# Side-chain replacements in a nanobody designed against NPr

The target was the phosphocarrier protein NPr from Enterobacterales.

Target sequence: MIKETLTLNNKTGLHARPASAIAKIVGKCQSKVEFISRDKVIKGKSVIGLMTAGITGGAKVEVICEGTDEEAVFLEIKALFNAGFGEE

Starting nanobody, numbered sequentially along the chain: QVQLQESGGGSVQAGGSLKLSCAASGRISSILIMGWFRQAPGQDREFVATISDDGDTNYADSVKGRFTISRDNAKNTGYLQMNSLKPEDTAVYYCAADIRLRGSSLPFELYWGQGTQVTVSS

The predicted pose of the binder on its target:
Amino acid sequence: MIKETLTLNNKTGLHARPASAIAKIVGKCQSKVEFISRDKVIKGKSVIGLMTAGITGGAKVEVICEGTDEEAVFLEIKALFNAGFGEE
Amino acid sequence: QVQLQESGGGSVQAGGSLKLSCAASGRISSILIMGWFRQAPGQDREFVATISDDGDTNYADSVKGRFTISRDNAKNTGYLQMNSLKPEDTAVYYCAADIRLRGSSLPFELYWGQGTQVTVSS
Repeated sequence: MIKETLTLNNKTGLHARPASAIAKIVGKCQSKVEFISRDKVIKGKSVIGLMTAGITGGAKVEVICEGTDEEAVFLEIKALFNAGFGEE
Repeated sequence: QVQLQESGGGSVQAGGSLKLSCAASGRISSILIMGWFRQAPGQDREFVATISDDGDTNYADSVKGRFTISRDNAKNTGYLQMNSLKPEDTAVYYCAADIRLRGSSLPFELYWGQGTQVTVSS
């Protein structure tokens, strides 16, 4: 199990495009992926769940990955967060 | 392949009620979350309410206590009961859903409806 805090490095937050990018990664992996923000558990495979979590730019978000490919999926998600999803 | 069709929009006086429906049709295997968003002229689309396949709901603070979201999983249809409507609720209301297609083992994808106008007069 990987449980790590990531910082969202864009200024517009987790809107439809970043949310879709995450859900695509999570939907292809074997691991269960969840996000925790403000005491809410968000399913990583849900575009709507991610968009509506109230995750703004610069927010800290806990990511939980558990499964056979947990390390690979975590690194992909971390790369997206660090790159700000290609947004400023 | 998949269509979301909103209905139930219209004009109403402040304090009134409307009930929106969103019917999903096509090659649908399952729907994870259904939701409603709205967009007023000159503003960004904003979240209104969501309901998951297990019945969990979430509401924007501006509509809590006035709006109720529900869904009928057998009909692939979501509903938004809007009570105590205010002029600031005037917007185009969009249905959205996380849908997995029939015959696909791959991820849920986001689909949008065409929108339905809600106008609340003072």

All structures and effects described here were computed, with the predicted interface as the basis for comparison, and none was measured.

## 1. p.Asp53Pro + p.Ala96Val

The starting nanobody served as the first template. Its Asp53 (CDR2) grazed target Lys43, and its Ala96 (CDR3) grazed target Ile48. The mutant was predicted to bind far less avidly and was discarded. No reliable pose emerged. Proline may have distorted CDR2, or the branched valine may have crowded Ile48, but the effects could not be separated.

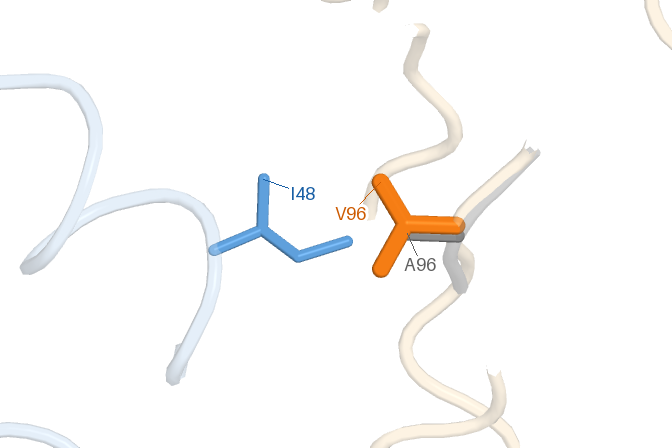
Close-up of p.Ala96Val beside target Ile48, with the old side chain in gray, the new one in orange and target residues in blue. Each close-up shows one of several predicted models, with close polar atoms joined by dashes; only those that persist from model to model count as bonds in the text.

## 2. p.Thr50Arg + p.Ser52Asp

In CDR2, Thr50 lightly touched target Ile48 and Thr52, while Ser52 had no steady partner. The computed verdict was improved binding, and this mutant became the template. Arg50 packed against Ile48 and hydrogen-bonded to target Thr52, including its backbone, as suits a long side chain with a polar tip. Asp52 only brushed target Lys43, but the neighboring Asp53 and Asp54 now formed salt bridges with that lysine, and binder Ile33 gained contact with target Ser46. Both longer reach and added negative charge may have contributed.

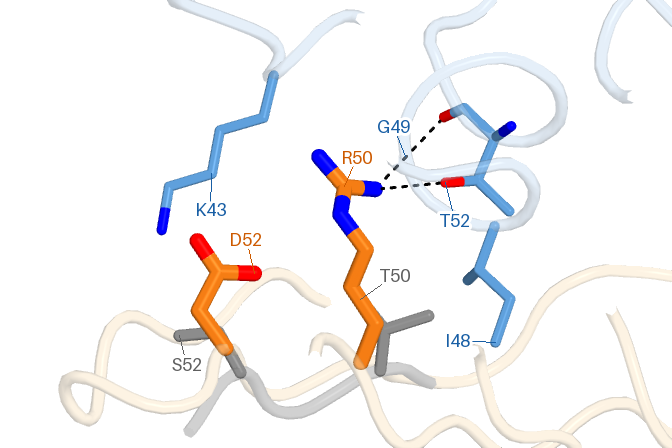
Close-up of p.Thr50Arg + p.Ser52Asp with target Lys43, Ile48, Gly49 and Thr52.

## 3. p.Arg50Ser

This replacement shortened the CDR2 residue that lay against target Ile48 and hydrogen-bonded to target Thr52. Carrying it, the binder was impaired in predicted binding, so Arg50 was retained. Ser50 made only faint contact with Ile48 and no hydrogen bond to Thr52. Because nothing else was replaced, the loss supported a direct role for the arginine, whose reach serine presumably could not match.

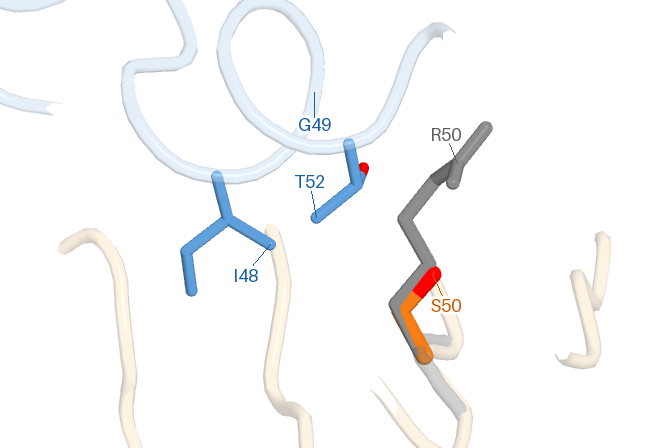
Close-up of p.Arg50Ser with target Ile48, Gly49 and Thr52.

## 4. p.Leu32Thr + p.Asp54Gln

Binder Leu32 (CDR1) rested on target Lys45 and Ser46, and Asp54 (CDR2) formed a salt bridge with target Lys43. The change hurt modelled binding severely and was not adopted. The smaller Thr32 barely reached Lys45, and the uncharged Gln54 had no lasting contact. Nonpolar packing and charge pairing were lost together, so either could have driven the decline.

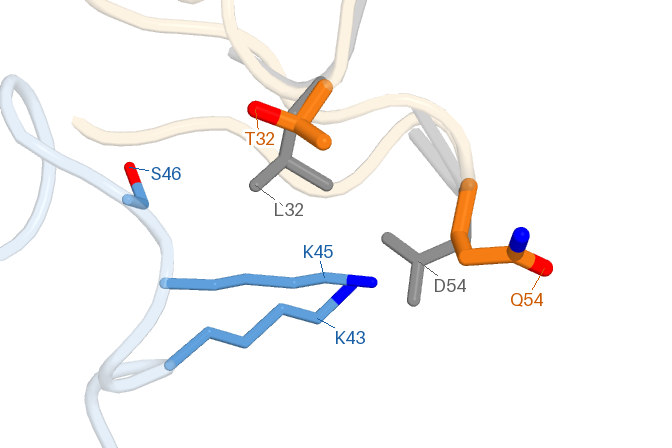
Close-up of p.Leu32Thr + p.Asp54Gln with target Lys43, Lys45 and Ser46.

## 5. p.Leu106Ser + p.Pro107Ser

Within CDR3, Leu106 had no stable contact, whereas Pro107 lay on Lys24 and Gly27 of a target helix. The mutant was expected to bind more avidly than the template and replaced it. Ser106 hydrogen-bonded to the backbone of Gly27, while Ser107 skimmed target Ala23, Lys24, Gly27 and Lys28. Binder Ile33 lost its packing on target Ser46. Exchanging an idle hydrophobic group for a hydrogen-bond donor may have helped, as may freeing the loop from proline.

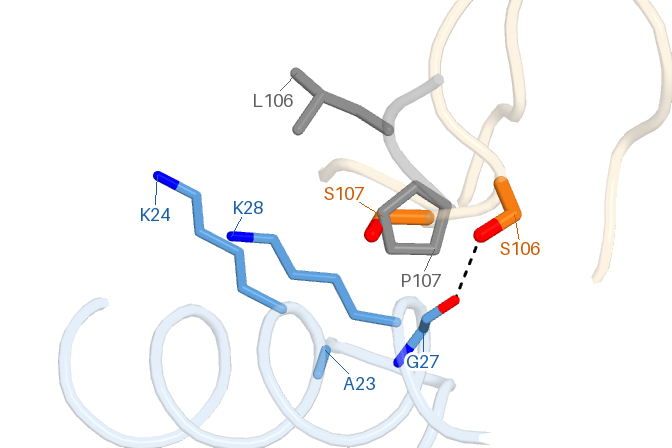
Close-up of p.Leu106Ser + p.Pro107Ser with target Ala23, Lys24, Gly27 and Lys28.

## 6. p.Arg50Asn + p.Asp98Ile

Binder Arg50 engaged target Ile48 and Thr52. Asp98, in CDR3, packed against target Ser46, Val47 and Ile48, hydrogen-bonding to Ser46 and to the backbone of Val47 and Ile48. The predicted verdict was greatly reduced binding, and the template stood. The mutant could not be placed on the target with confidence. A carboxylate is well suited to accepting hydrogen bonds from backbone amides at the start of a helix, which an isoleucine side chain cannot do. Shortening residue 50 probably added to the loss.

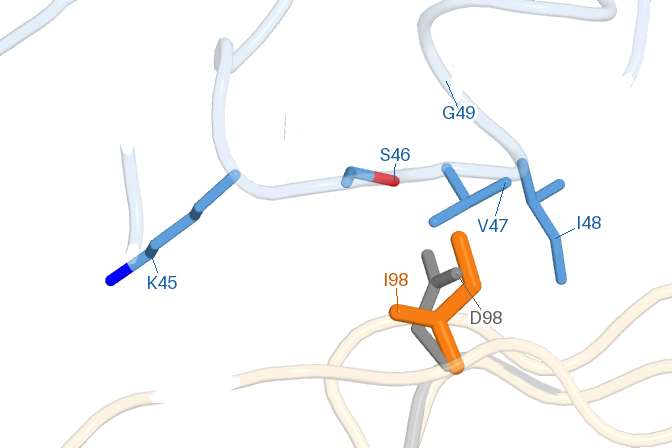
Close-up of p.Asp98Ile, laid onto the earlier design's pose, with target Lys45, Ser46, Val47, Ile48 and Gly49.

## 7. p.Ile33Thr

Ile33, in the binder's CDR1, packed against target Ile48. With threonine there, the binder was improved in computed binding, and the replacement was carried forward. Thr33 preserved the Ile48 contact and added a hydrogen bond to target Ser46. Threonine is branched like isoleucine but bears a hydroxyl, which apparently suited this boundary between nonpolar and polar surface.

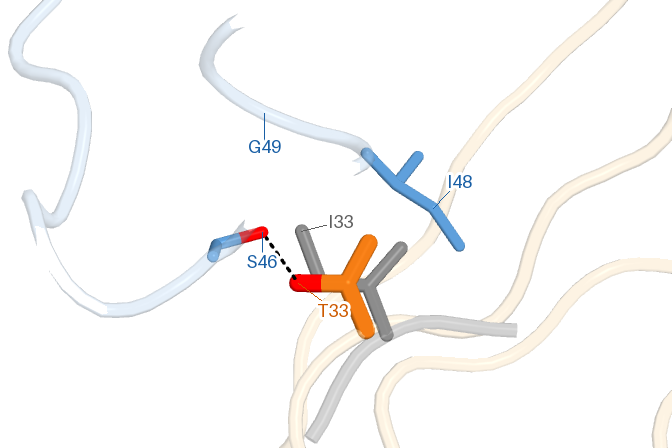
Close-up of p.Ile33Thr with target Ser46, Ile48 and Gly49.

## 8. p.Ala96Arg

In the current template, Ala96 at the base of CDR3 sat against target Ile48. The change was predicted to hurt binding badly and was rejected. Arg96 only grazed target Ile48 and Met51, and framework Trp112 lost its packing on Met51. A long, charged side chain probably could not be accommodated in this tight, hydrophobic spot. The mutant containing Val96 had also fared poorly, consistent with limited room.

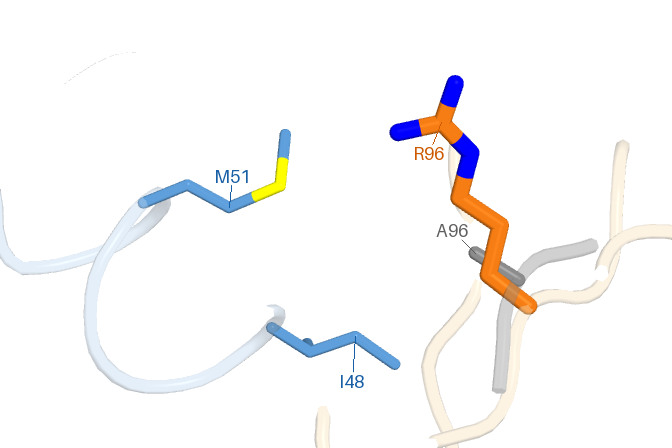
Close-up of p.Ala96Arg with target Ile48 and Met51.

## 9. p.Asn58Asp + p.Ser107Trp

Binder Asn58 (CDR2) was in marginal contact with target Lys40, as was Ser107 (CDR3) with target Lys24, Gly27 and Lys28. The mutant was predicted to bind more avidly and became the template. Asp58 packed on Lys40 and formed a salt bridge with it, while Trp107 lay against Lys24 and Lys28. Lysines offer both a charged tip for a carboxylate and a nonpolar stem for an aromatic ring. Together, these contacts apparently outweighed the loss of the hydrogen bond from binder Ser106 to Gly27.

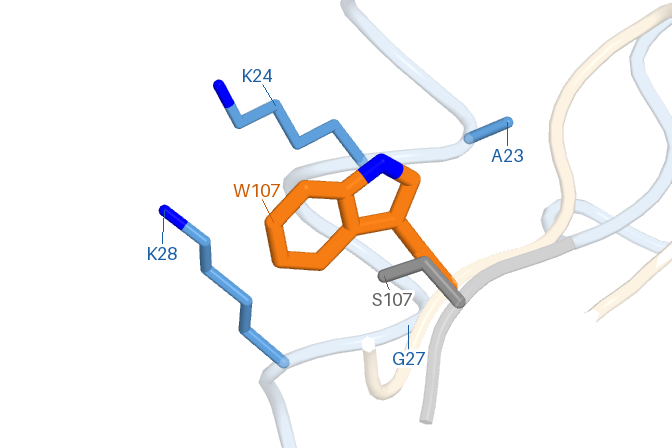
Close-up of p.Ser107Trp with target Ala23, Lys24, Gly27 and Lys28.

## 10. p.Asp98Trp

Here only binder Asp98 was replaced, the residue hydrogen-bonded to target Ser46 and the Val47 and Ile48 backbone. The computed verdict was sharply reduced binding, so the aspartate stayed. As with the mutant containing Ile98, no dependable pose was found. This single replacement showed the sensitivity of position 98 itself, most likely because a bulky ring could neither fit the site nor accept its hydrogen bonds.

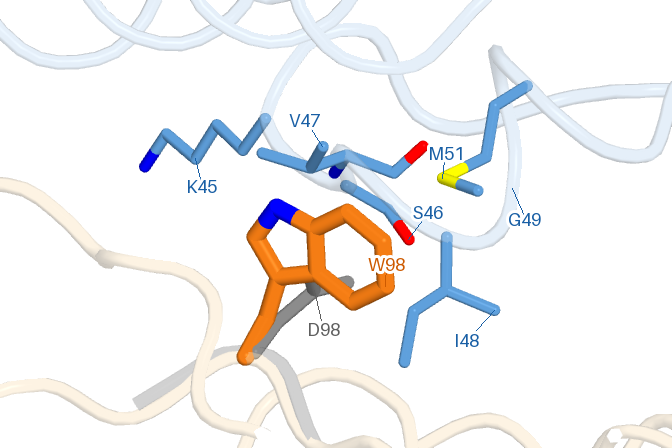
Close-up of p.Asp98Trp, laid onto the earlier design's pose, with target Lys45, Ser46, Val47, Ile48, Gly49 and Met51.

## 11. p.Gly35Glu + p.Phe108Trp

Binder Gly35 (CDR1) lay just within reach of target Ile48, and Phe108 (CDR3) packed on target Lys45. Carrying both replacements, the binder was heavily impaired in predicted binding, and neither was kept. The model gave no convincing arrangement of the complex. Glutamate may have forced bulk and charge against the nonpolar Ile48, although the larger ring at position 108 could also have interfered.

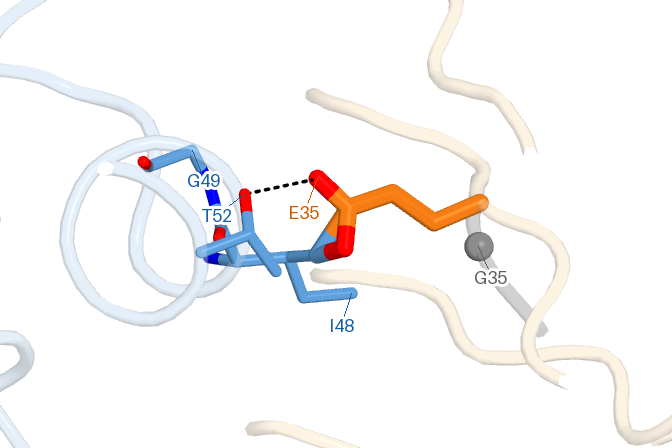
Close-up of p.Gly35Glu with target Ile48, Gly49 and Thr52.

## 12. p.Gly35Ile + p.Leu110Phe

Gly35, close to target Ile48, was replaced along with CDR3 Leu110, which covered target Val47, Ile48 and Met51. The change hurt computed binding greatly, leaving the template in place. Ile35 packed on Ile48, and Phe110 kept the leucine's partners. However, framework Phe37 lost contact with target Met51 and Thr52, and framework Phe47 lost contact with that threonine. The added bulk seemed to hold the target helix away from the framework.

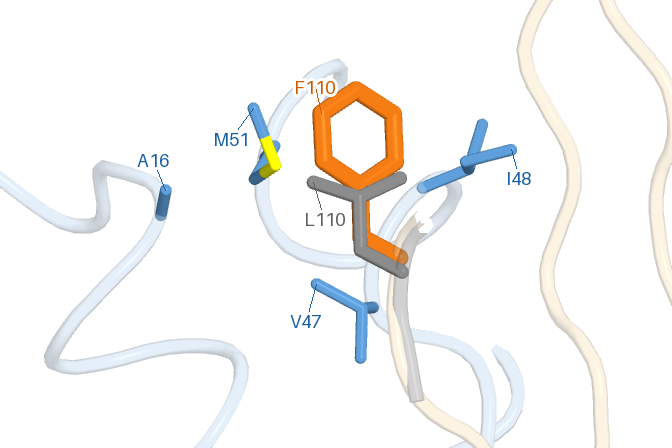
Close-up of p.Leu110Phe with target Ala16, Val47, Ile48 and Met51.

## 13. p.Asp52Gly + p.Asp53Ser

Both CDR2 aspartates formed salt bridges with target Lys43 in the template. The mutant was expected to bind about as avidly, and the template was retained. Neither Gly52 nor Ser53 contacted the target steadily. Binder Asp54 remained available to Lys43, which suggested that the acidic cluster was partly redundant.

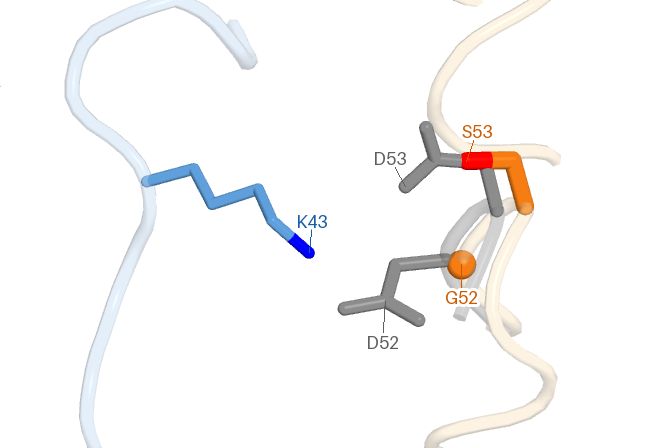
Close-up of p.Asp52Gly + p.Asp53Ser with target Lys43.

## 14. p.Thr33Gln + p.Leu110Trp

Binder Thr33 hydrogen-bonded to target Ser46 and touched target Ile48, while Leu110 lay over target Val47, Ile48 and Met51. The predicted verdict was much reduced binding, and the mutant was dropped. Gln33 still packed on Ile48 but lacked the hydrogen bond. Trp110 reached target Ala16 and kept Val47 and Met51, yet lost Ile48. Elsewhere, binder Asp58 lost its salt bridge to target Lys40, and Asp98 its packing on Val47, suggesting that the larger side chains had shifted the binder.

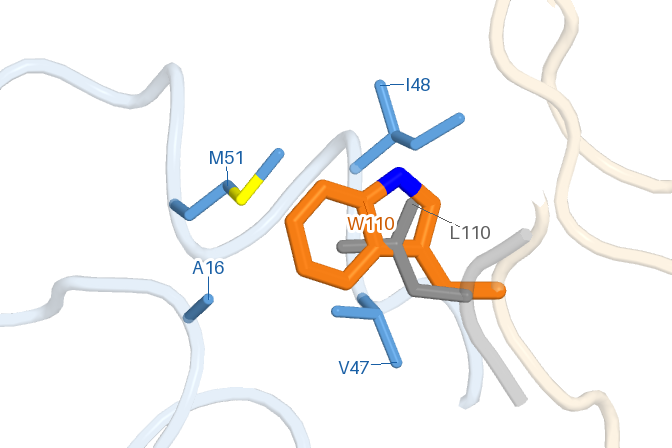
Close-up of p.Leu110Trp with target Ala16, Val47, Ile48 and Met51.

## 15. p.Asp54Glu + p.Asp58Tyr

In CDR2, Asp54 paired with target Lys43, and Asp58 both paired with and packed on target Lys40. With these replacements, the binder was essentially unchanged in modelled binding, and they were not carried forward. Glu54 maintained the salt bridge, while Tyr58 packed on Lys40 and hydrogen-bonded to it. The flexible lysines evidently could adapt to partners of different length and chemistry.

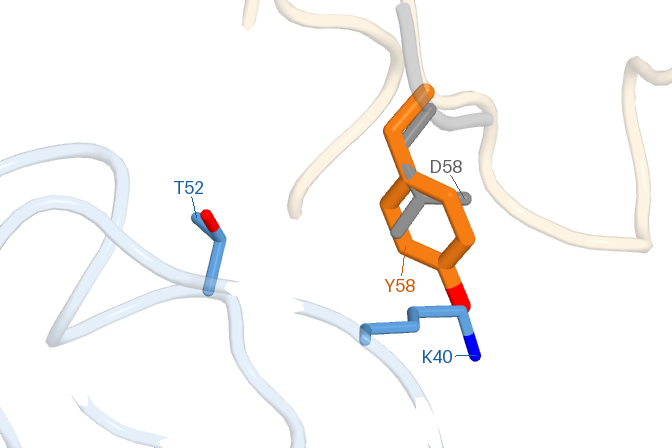
Close-up of p.Asp58Tyr with target Lys40 and Thr52.

## 16. p.Trp107Pro + p.Leu110Phe

In CDR3, Trp107 rested on target Lys24 and Lys28, and Leu110 on target Val47, Ile48 and Met51. The change hurt predicted binding and was set aside. Pro107 packed only on target Gly27, whereas Phe110 again preserved the leucine's contacts. Lost packing on the lysines was the more visible explanation, though a cost from phenylalanine was not excluded. The decline was milder than in mutant 12, which shared Phe110, hinting that Ile35 had done much of the damage there.

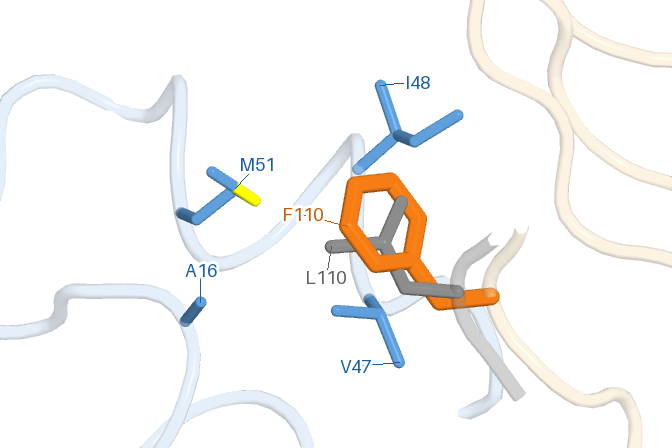
Close-up of p.Leu110Phe with target Ala16, Val47, Ile48 and Met51.

## 17. p.Leu32Ile + p.Asp58Ser

Binder Leu32 packed on target Lys45 and Ser46, and Asp58 was salt-bridged to target Lys40. The mutant was predicted to bind about as avidly as the template, which was kept. Ile32 packed on target Lys43 and Ser46, Ser58 merely brushed Lys40, and binder Ser106 regained its hydrogen bond to the backbone of target Gly27. Either the Lys40 salt bridge contributed little, or the new contacts offset its loss.

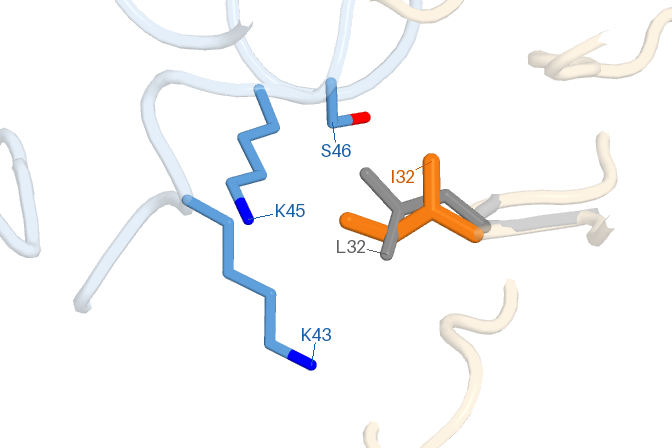
Close-up of p.Leu32Ile with target Lys43, Lys45 and Ser46.

## 18. p.Thr33Phe + p.Asp53Thr

Binder Thr33 engaged target Ser46 and Ile48, and Asp53 paired with target Lys43. The computed verdict was reduced binding, so the template was unchanged. Phe33 packed on target Ser46, Ile48 and Gly49 without a hydrogen bond, and Thr53 had no steady partner. Binder Asp54 also lost its salt bridge to Lys43, and Ala96 its packing on Ile48. Since Asp53 had been dispensable in mutant 13, the bulky ring was the likelier cause.

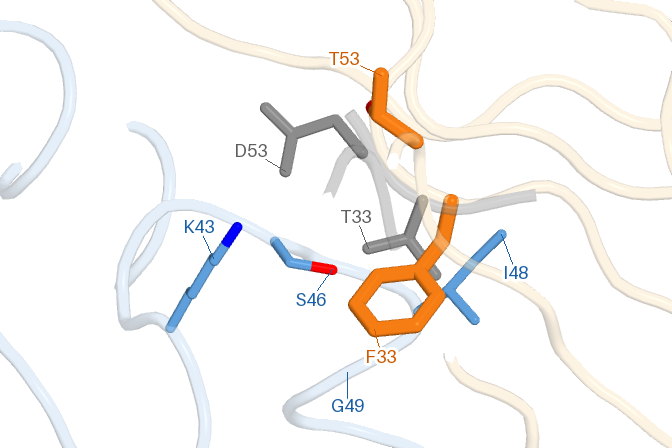
Close-up of p.Thr33Phe + p.Asp53Thr with target Lys43, Ser46, Ile48 and Gly49.

## 19. p.Arg50Phe + p.Leu110Gln

Binder Arg50 packed on target Ile48 and hydrogen-bonded to target Thr52, while Leu110 contacted target Val47, Ile48 and Met51. Carrying these replacements, the binder was severely impaired in predicted binding, and both were rejected. Phe50 lay against target Gly49 and Thr52 but made no hydrogen bonds, and the polar Gln110 retained only Val47. Framework Phe37 gained contact with Ile48, which apparently could not compensate for the lost hydrogen bonds and hydrophobic packing.

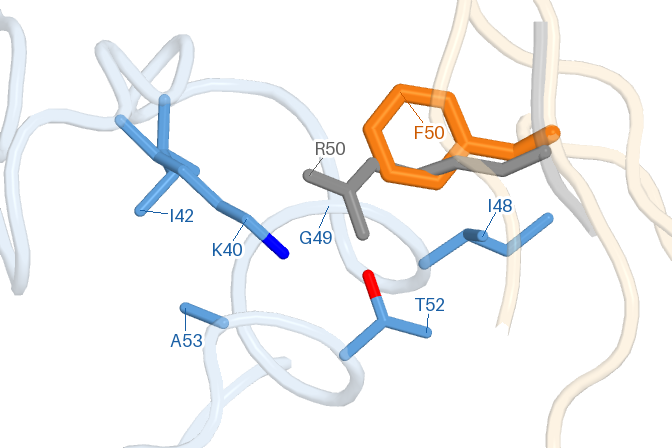
Close-up of p.Arg50Phe with target Lys40, Ile42, Ile48, Gly49, Thr52 and Ala53.

## 20. Final design and interface preferences

Mutant 9 was the best overall. Relative to the starting nanobody, it carried p.Ile33Thr + p.Thr50Arg + p.Ser52Asp + p.Asn58Asp + p.Leu106Ser + p.Pro107Trp. It was predicted to bind far better than the start, with a confidently modelled interface.

Final sequence: QVQLQESGGGSVQAGGSLKLSCAASGRISSILTMGWFRQAPGQDREFVARIDDDGDTDYADSVKGRFTISRDNAKNTGYLQMNSLKPEDTAVYYCAADIRLRGSSSWFELYWGQGTQVTVSS

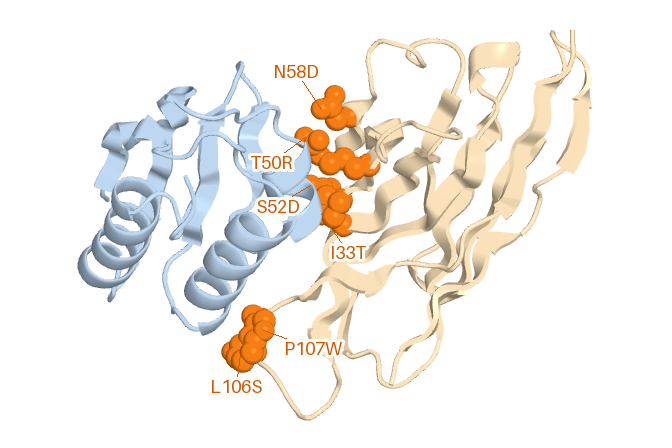
The whole final complex, with the target in pale blue, the binder in pale orange and side chains that differ from the start as orange spheres.

The predictions favored a snug fit around the target segment from Ser46 to Thr52. Its polar groups were best served by a compact carboxylate at binder position 98, a small hydroxyl-bearing residue at 33 and the long hydrogen-bond donor arginine at 50. Its nonpolar face suited binder Leu110 and framework Phe37, Phe47 and Trp112, with the small Gly35 and Ala96 leaving room for target Ile48.

Around this core, the target's lysines favored acidic or aromatic partners. Some negative charge at binder positions 52 to 54 suited Lys43, while Lys40 tolerated varied residues at 58. Binder Trp107 covered Lys24 and Lys28, and Leu32 and Phe108 packed on Lys45. Binder Arg100 remained close to the like-charged Lys45, but its replacement was never tested.

Although several replacements were tried only in pairs, the predictions argued against enlarging binder positions 33, 35, 96 or 110, shrinking the hydrophobic residue at 32, making 110 polar, or giving up the hydrogen bonds of Arg50 and Asp98.